Engineer: The target is a DUF4440 domain-containing protein from the Terrabacteria group.

Target sequence: MSDIEEIKQIIADVERGFNTNDAALMNKHLAPDAAVVNVVGARLAGLAEIMASSEQGLAGPLRDQYARYVVRDVRFVRPDVALAYKEAYAITADGGPIDSDHTMCALYVLVKENGRWLITARQNTLVPR

Starting minibinder sequence: RRRTRSERRRLRRNRKNFRKVLEFIRANPKLSAGELFKAIKGNPRMPISDEDIRRALAALFPP

Analyst: All structures and binding effects discussed here are predictions, not measurements.

Engineer: What is your verdict on changing the binder's leucine 11 to tyrosine, serine 32 to asparagine, alanine 33 to lysine and alanine 58 to serine: help, hindrance or neither?

Analyst: A predicted hindrance, so the starting design remains the baseline. Originally, Leu11 rests against the target's Asp99 and Ser100, Ser32 hydrogen-bonds to its Gln56, and the alanines meet its Pro61 and Gln65. The variant cannot be placed reliably, leaving the cause unclear.

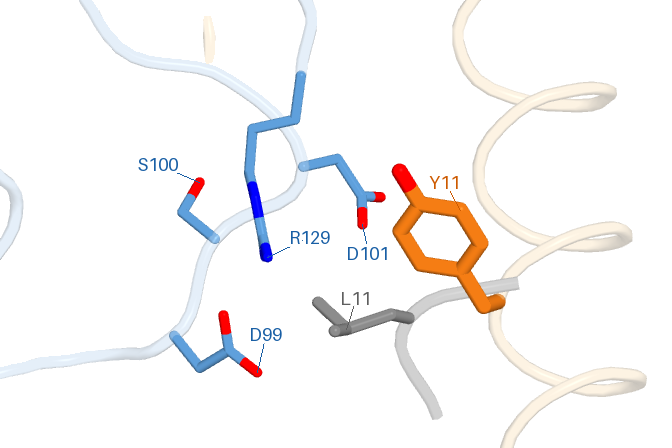
Leucine 11 to tyrosine, with the old side chain gray, the new one orange, and target Asp99, Ser100 and Asp101 blue. Each close-up shows one of several predicted models, with close polar atoms joined by dashes; a bond that most other predictions lack is treated as absent in the text.

Engineer: For tighter binding, is a variant with arginine 3 to lysine and arginine 54 to lysine worth synthesizing?

Analyst: Likely so: predicted binding improves, making this the baseline. Lys3 loses a salt bridge to target Asp99. On helix 3, Lys54 keeps target Pro61, reaches Gln65 and forms a salt bridge with Asp64. Binder Glu51 also hydrogen-bonds to that Gln65, though it approaches the like-charged Asp64. These gains may outweigh the costs.

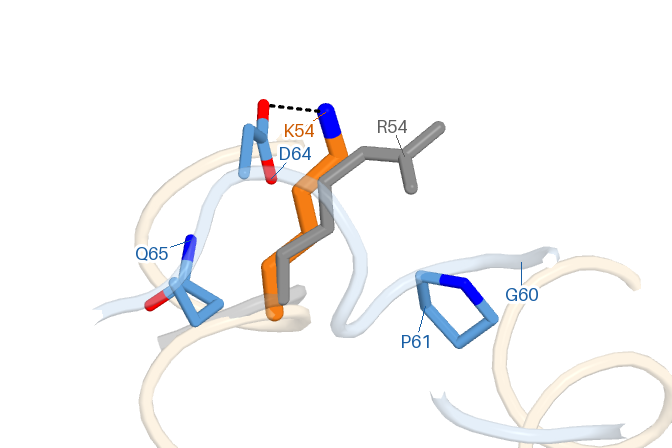
Arginine 54 to lysine, with target Pro61, Asp64 and Gln65.

Engineer: Consider lysine 3 to leucine, arginine 10 to tyrosine, alanine 33 to threonine and phenylalanine 37 to arginine. Do they raise, lower or preserve binding?

Analyst: They sharply lower predicted binding, and no dependable pose emerges. Of these binder residues, only Phe37 on helix 2 has substantial contact in the baseline, against target Pro61. A charge may suit that nonpolar ring poorly, but this step doesn't isolate it.

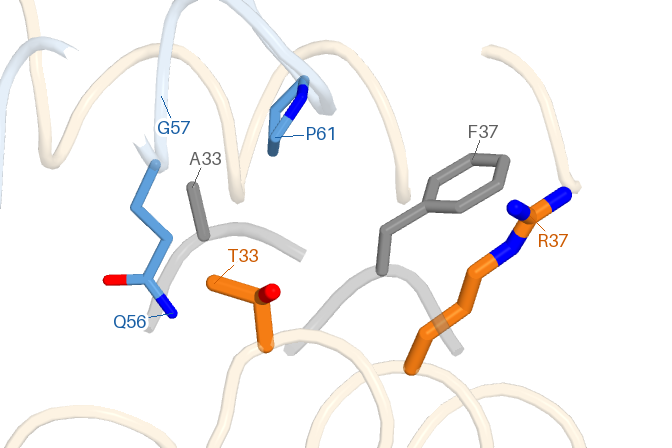
Alanine 33 to threonine and phenylalanine 37 to arginine, with target Gln56, Gly57 and Pro61.

Engineer: Do isoleucine 25 to valine and leucine 60 to glutamate make a stronger binder than the baseline?

Analyst: No, it is predicted to be weaker. The shorter Val25 on helix 1 nearly loses target Val40, although binder Leu22 moves against it. Glu60 keeps leucine's contact with target Val39 and adds Val40, but a carboxylate is probably a poor partner for these greasy side chains.

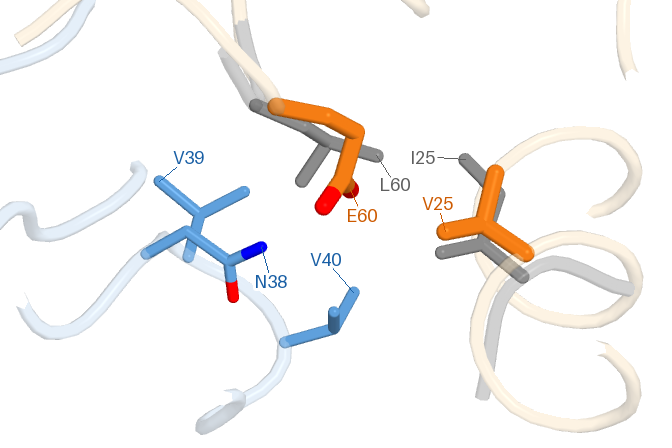
Leucine 60 to glutamate and isoleucine 25 to valine, with target Val39 and Val40.

Engineer: Are arginine 15 to tyrosine and arginine 55 to glutamate a help, a hindrance or neither?

Analyst: A large predicted hindrance, with no trustworthy placement. In the baseline, Arg15 hydrogen-bonds through its backbone to target Asp101, and Arg55 lies against target Ile98. Removing positive charges and adding a negative one near this acidic loop may be costly.

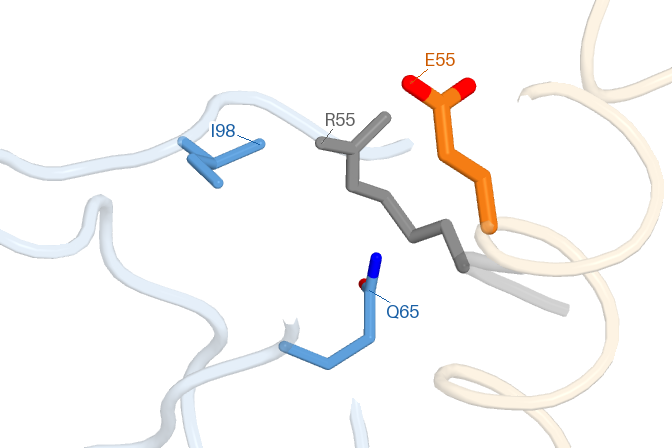
Arginine 55 to glutamate, with target Gln65 and Ile98.

Engineer: Is it worth synthesizing a variant with glutamate 51 to aspartate, arginine 55 to lysine, leucine 57 to isoleucine and leucine 60 to glutamine?

Analyst: No, it is expected to bind far worse. In the baseline, these helix 3 residues meet target Gln65, Ile98, Pro61 and Val39, respectively. Most of the mutations look conservative, yet together they leave the binding arrangement unresolved, and none can be singled out.

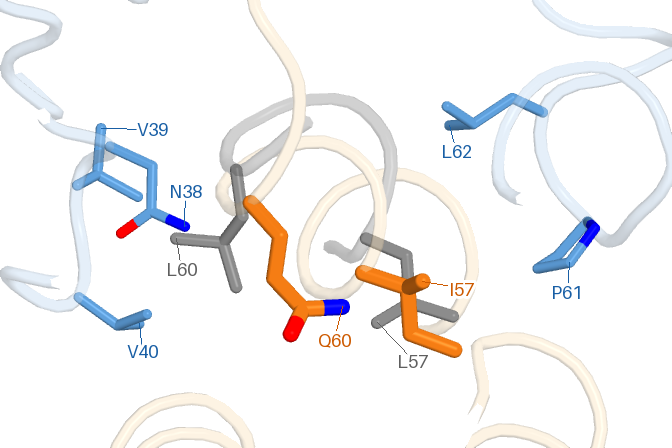
Leucine 60 to glutamine and leucine 57 to isoleucine, with target Val39, Val40 and Pro61.

Engineer: Consider phenylalanine 37 to valine alone. Does it raise, lower or preserve binding?

Analyst: It greatly lowers predicted binding, and the pose becomes uncertain. Aromatic rings stack well against proline, and Phe37 lies against target Pro61. Valine is hydrophobic too, so the loss suggests that reach or ring shape matters, or that valine suits the helix poorly.

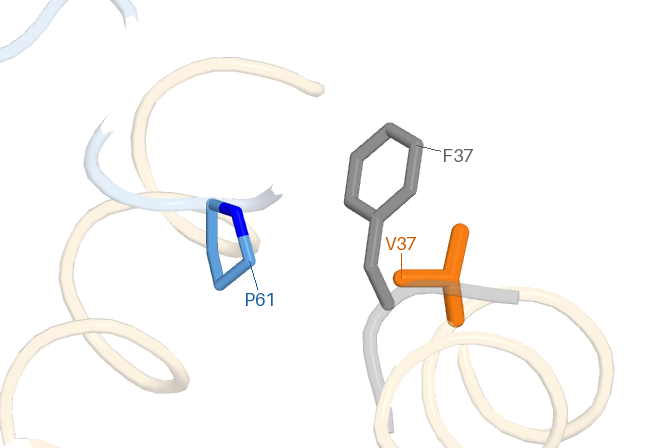
Phenylalanine 37 to valine, with target Pro61.

Engineer: Do alanine 59 to aspartate and proline 62 to methionine give a stronger binder?

Analyst: Yes, stronger in the prediction, and both enter the baseline. Ala59 only grazes the target, whereas Asp59 hydrogen-bonds to its His102. In the binder's tail, Met62 keeps the backbone hydrogen bond to target Asn124 and adds contact with Phe18, Ala67 and Met104 there. Its flexible, nonpolar chain plausibly fills space that proline cannot, though either mutation could supply the gain.

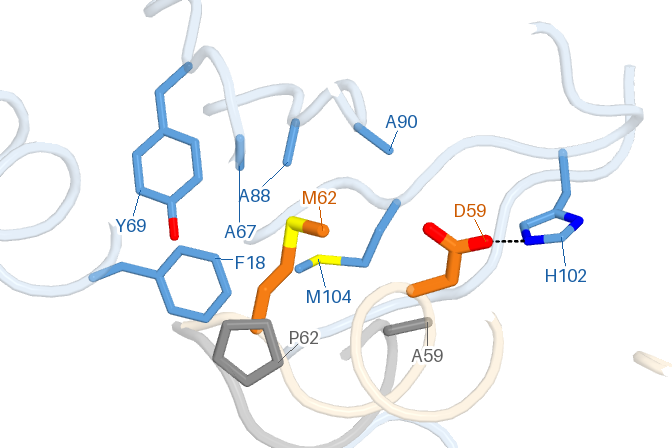
Proline 62 to methionine and alanine 59 to aspartate, with target Phe18, Ala67, His102 and Met104.

Engineer: What is your verdict on arginine 15 to asparagine?

Analyst: A large predicted help, and it is carried forward. This helix 1 position trades a salt bridge with target Asp101 for a hydrogen bond to that residue's backbone. Binder Arg55 shifts from target Ile98 to Ala90 and bonds to the backbone of target Tyr66, while binder Lys54 loses its salt bridge. The short amide may let the whole binder seat better.

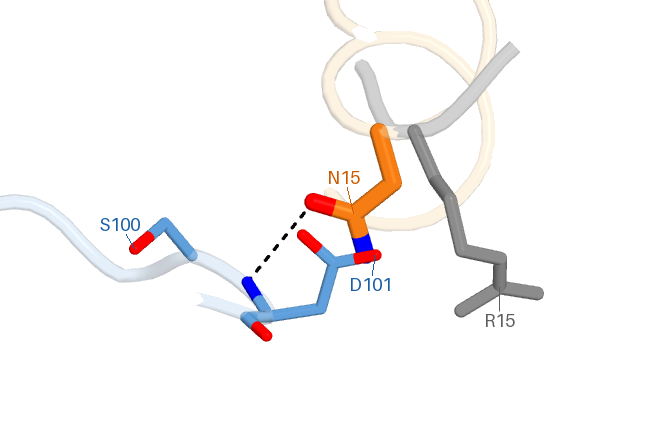
Arginine 15 to asparagine, with target Ser100 and Asp101.

Engineer: Is arginine 1 to histidine worth synthesizing for tighter binding?

Analyst: Probably not; computed binding is about unchanged, so the baseline stays. Neither residue makes lasting contact with the target from this end of the chain.

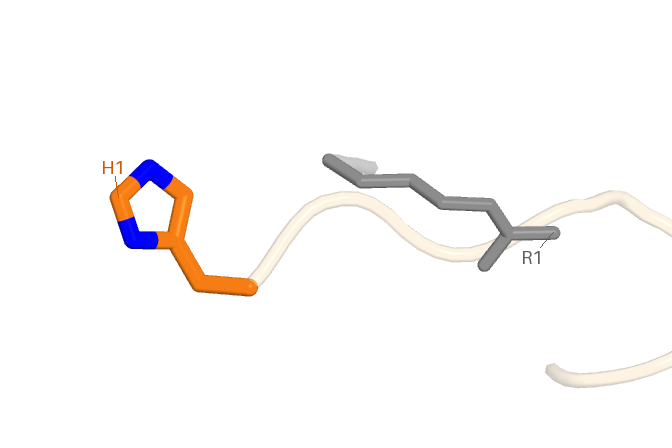
Arginine 1 to histidine, with the old binder overlaid on the new pose and no target residue near enough to draw.

Engineer: Consider lysine 54 to asparagine with arginine 55 to isoleucine. What happens to binding?

Analyst: It is predicted to fall. Asn54 still meets target Pro61, but Ile55 only brushes target Gln65. Arginine's hydrogen bonds to that residue and the target's Tyr66 backbone disappear, along with its Ala90 contact. Isoleucine's side chain cannot donate hydrogen bonds, which may explain the decline.

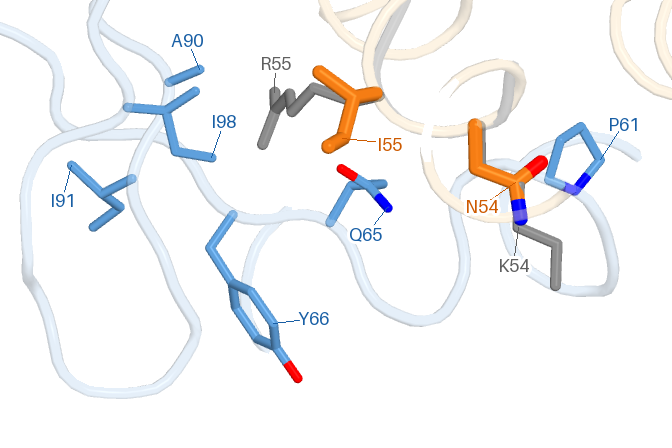
Arginine 55 to isoleucine and lysine 54 to asparagine, with target Pro61, Gln65, Tyr66 and Ala90.

Engineer: Do alanine 58 to tryptophan and phenylalanine 61 to histidine bind more strongly than the baseline?

Analyst: No, modelled binding is far weaker. Ala58 meets target Gln65, while Trp58 also reaches the target's Phe18, Ala67, Ala90, Met104 and neighbours. His61 retains target Leu62. However, binder Asn15 and Arg19 lose their bonds to target Asp101, and binder Ile25 leaves target Val40. The bulky ring may win its contacts by displacing helix 1, though histidine could contribute.

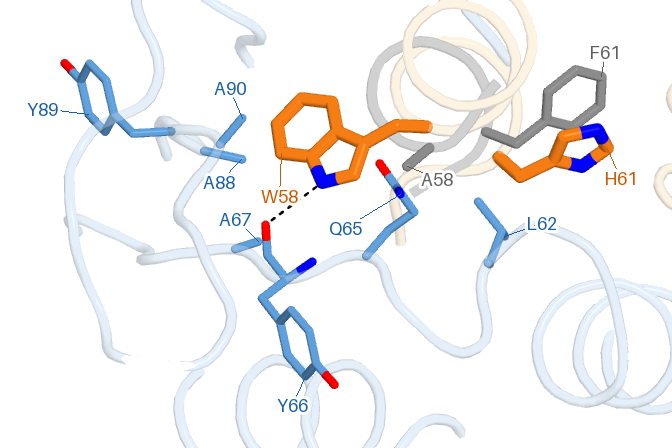
Alanine 58 to tryptophan and phenylalanine 61 to histidine, with target Leu62, Gln65, Ala67 and Ala90.

Engineer: Would phenylalanine 18 to methionine with glycine 34 to valine help, hinder or do neither?

Analyst: Hinder, according to the prediction. The binder's Phe18 spans target His102 and Leu126, while methionine keeps only His102. Val34 reaches target Gln56, where glycine merely skims target Pro61, but binder Asn15 and Arg55 lose their bonds to the target's backbone. Either mutation may disturb the seating.

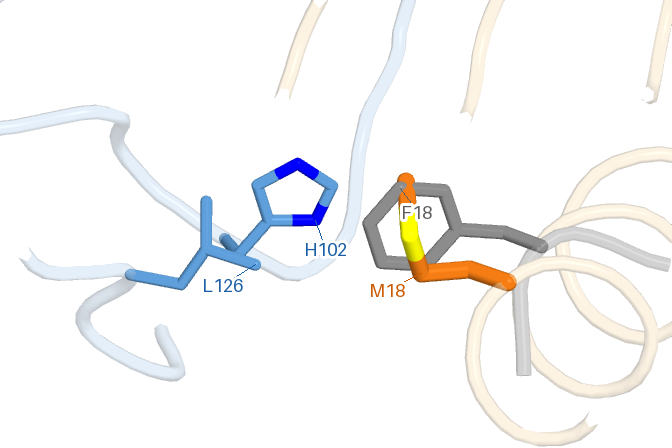
Phenylalanine 18 to methionine, with target His102 and Leu126.

Engineer: Does lysine 3 to arginine with alanine 33 to glutamate merit synthesis?

Analyst: Probably not; expected binding is similar, and neither is kept. Lys3 forms a salt bridge with target Asp99 in this baseline, as does arginine, which also nears the target's positive Arg129. Glu33 meets target Pro61 and Leu62 more fully than alanine, but binder Asp59 and Met62 lose some contacts, so the effects may cancel.

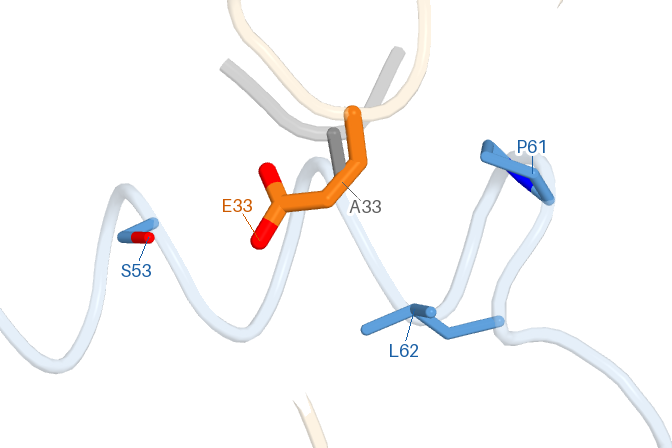
Alanine 33 to glutamate, with target Ser53, Pro61 and Leu62.

Engineer: Consider leucine 11 to tyrosine and aspartate 59 to asparagine. Do they raise, lower or preserve binding?

Analyst: They lower predicted binding. Tyr11 keeps target Asp99 and Ser100 and adds Asp101, but Asn59 loses the hydrogen bond to target His102, and binder Arg55 leaves target Tyr66 and Ala90. The histidine may prefer a charged acceptor, although tyrosine could also be responsible.

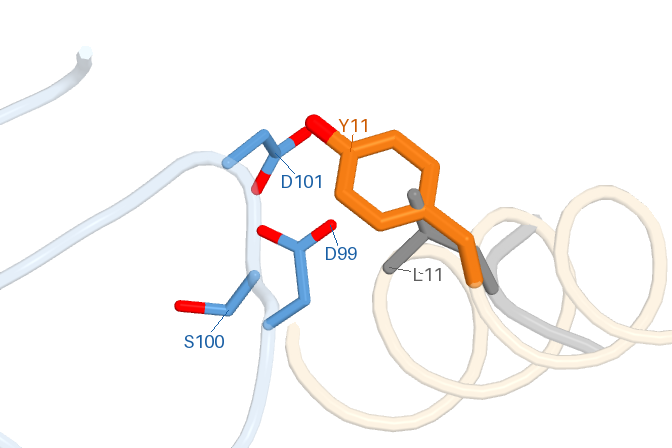
Leucine 11 to tyrosine, with target Asp99, Ser100 and Asp101.

Engineer: Is the binder stronger with asparagine 14 to alanine, isoleucine 25 to methionine, methionine 46 to leucine and phenylalanine 61 to leucine?

Analyst: Yes, it is predicted to be stronger and becomes the baseline. Met25 and Leu61 keep the nonpolar contacts with target Val40 and Leu62, while positions 14 and 46 have no steady contact before or after. Binder Lys3 and Ala33 settle against target Asp99 and Pro61, and binder Gly34's backbone bonds to target Gln56. The fit may improve overall, but the contacts don't reveal which mutation matters.

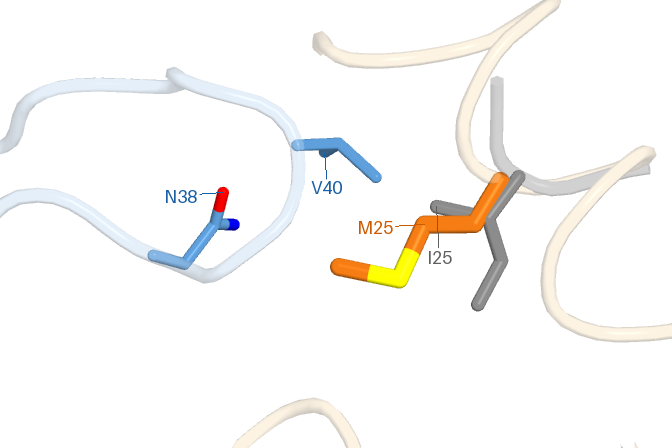
Isoleucine 25 to methionine, with target Asn38 and Val40.

Engineer: Which design comes out best overall?

Analyst: That one, with a confidently modelled interface and far better predicted binding than the start.

Final sequence: RRKTRSERRRLRRANKNFRKVLEFMRANPKLSAGELFKAIKGNPRLPISDEDIKRALADLLMP

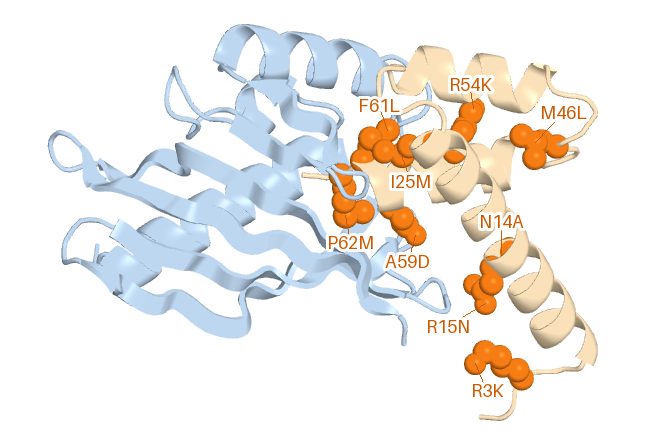
The final complex, with the target pale blue, the binder pale orange and side chains that differ from the start as orange spheres.

Engineer: What does this target want from a binder?

Analyst: The predictions most clearly favor asparagine at binder position 15, bonding to the target's Asp101 backbone, and phenylalanine at 37, against its Pro61. Single mutations support both.

The remaining evidence comes from combined mutations. It favors arginine at 55 to reach the target's Tyr66 backbone, aspartate at 59 for its His102, and methionine at 62 for the hydrophobic patch around its Phe18 and Met104. It also favors nonpolar side chains at 25, 60 and 61, facing target Val40, Val39 and Leu62, and an aromatic ring at 18 across target His102 and Leu126.

The predictions argue against polar residues at binder position 60, tyrosine at 11, great bulk at 58 and replacing Arg55. Extra contacts appear to be a poor trade when they cost the hydrogen bonds to the target's backbone.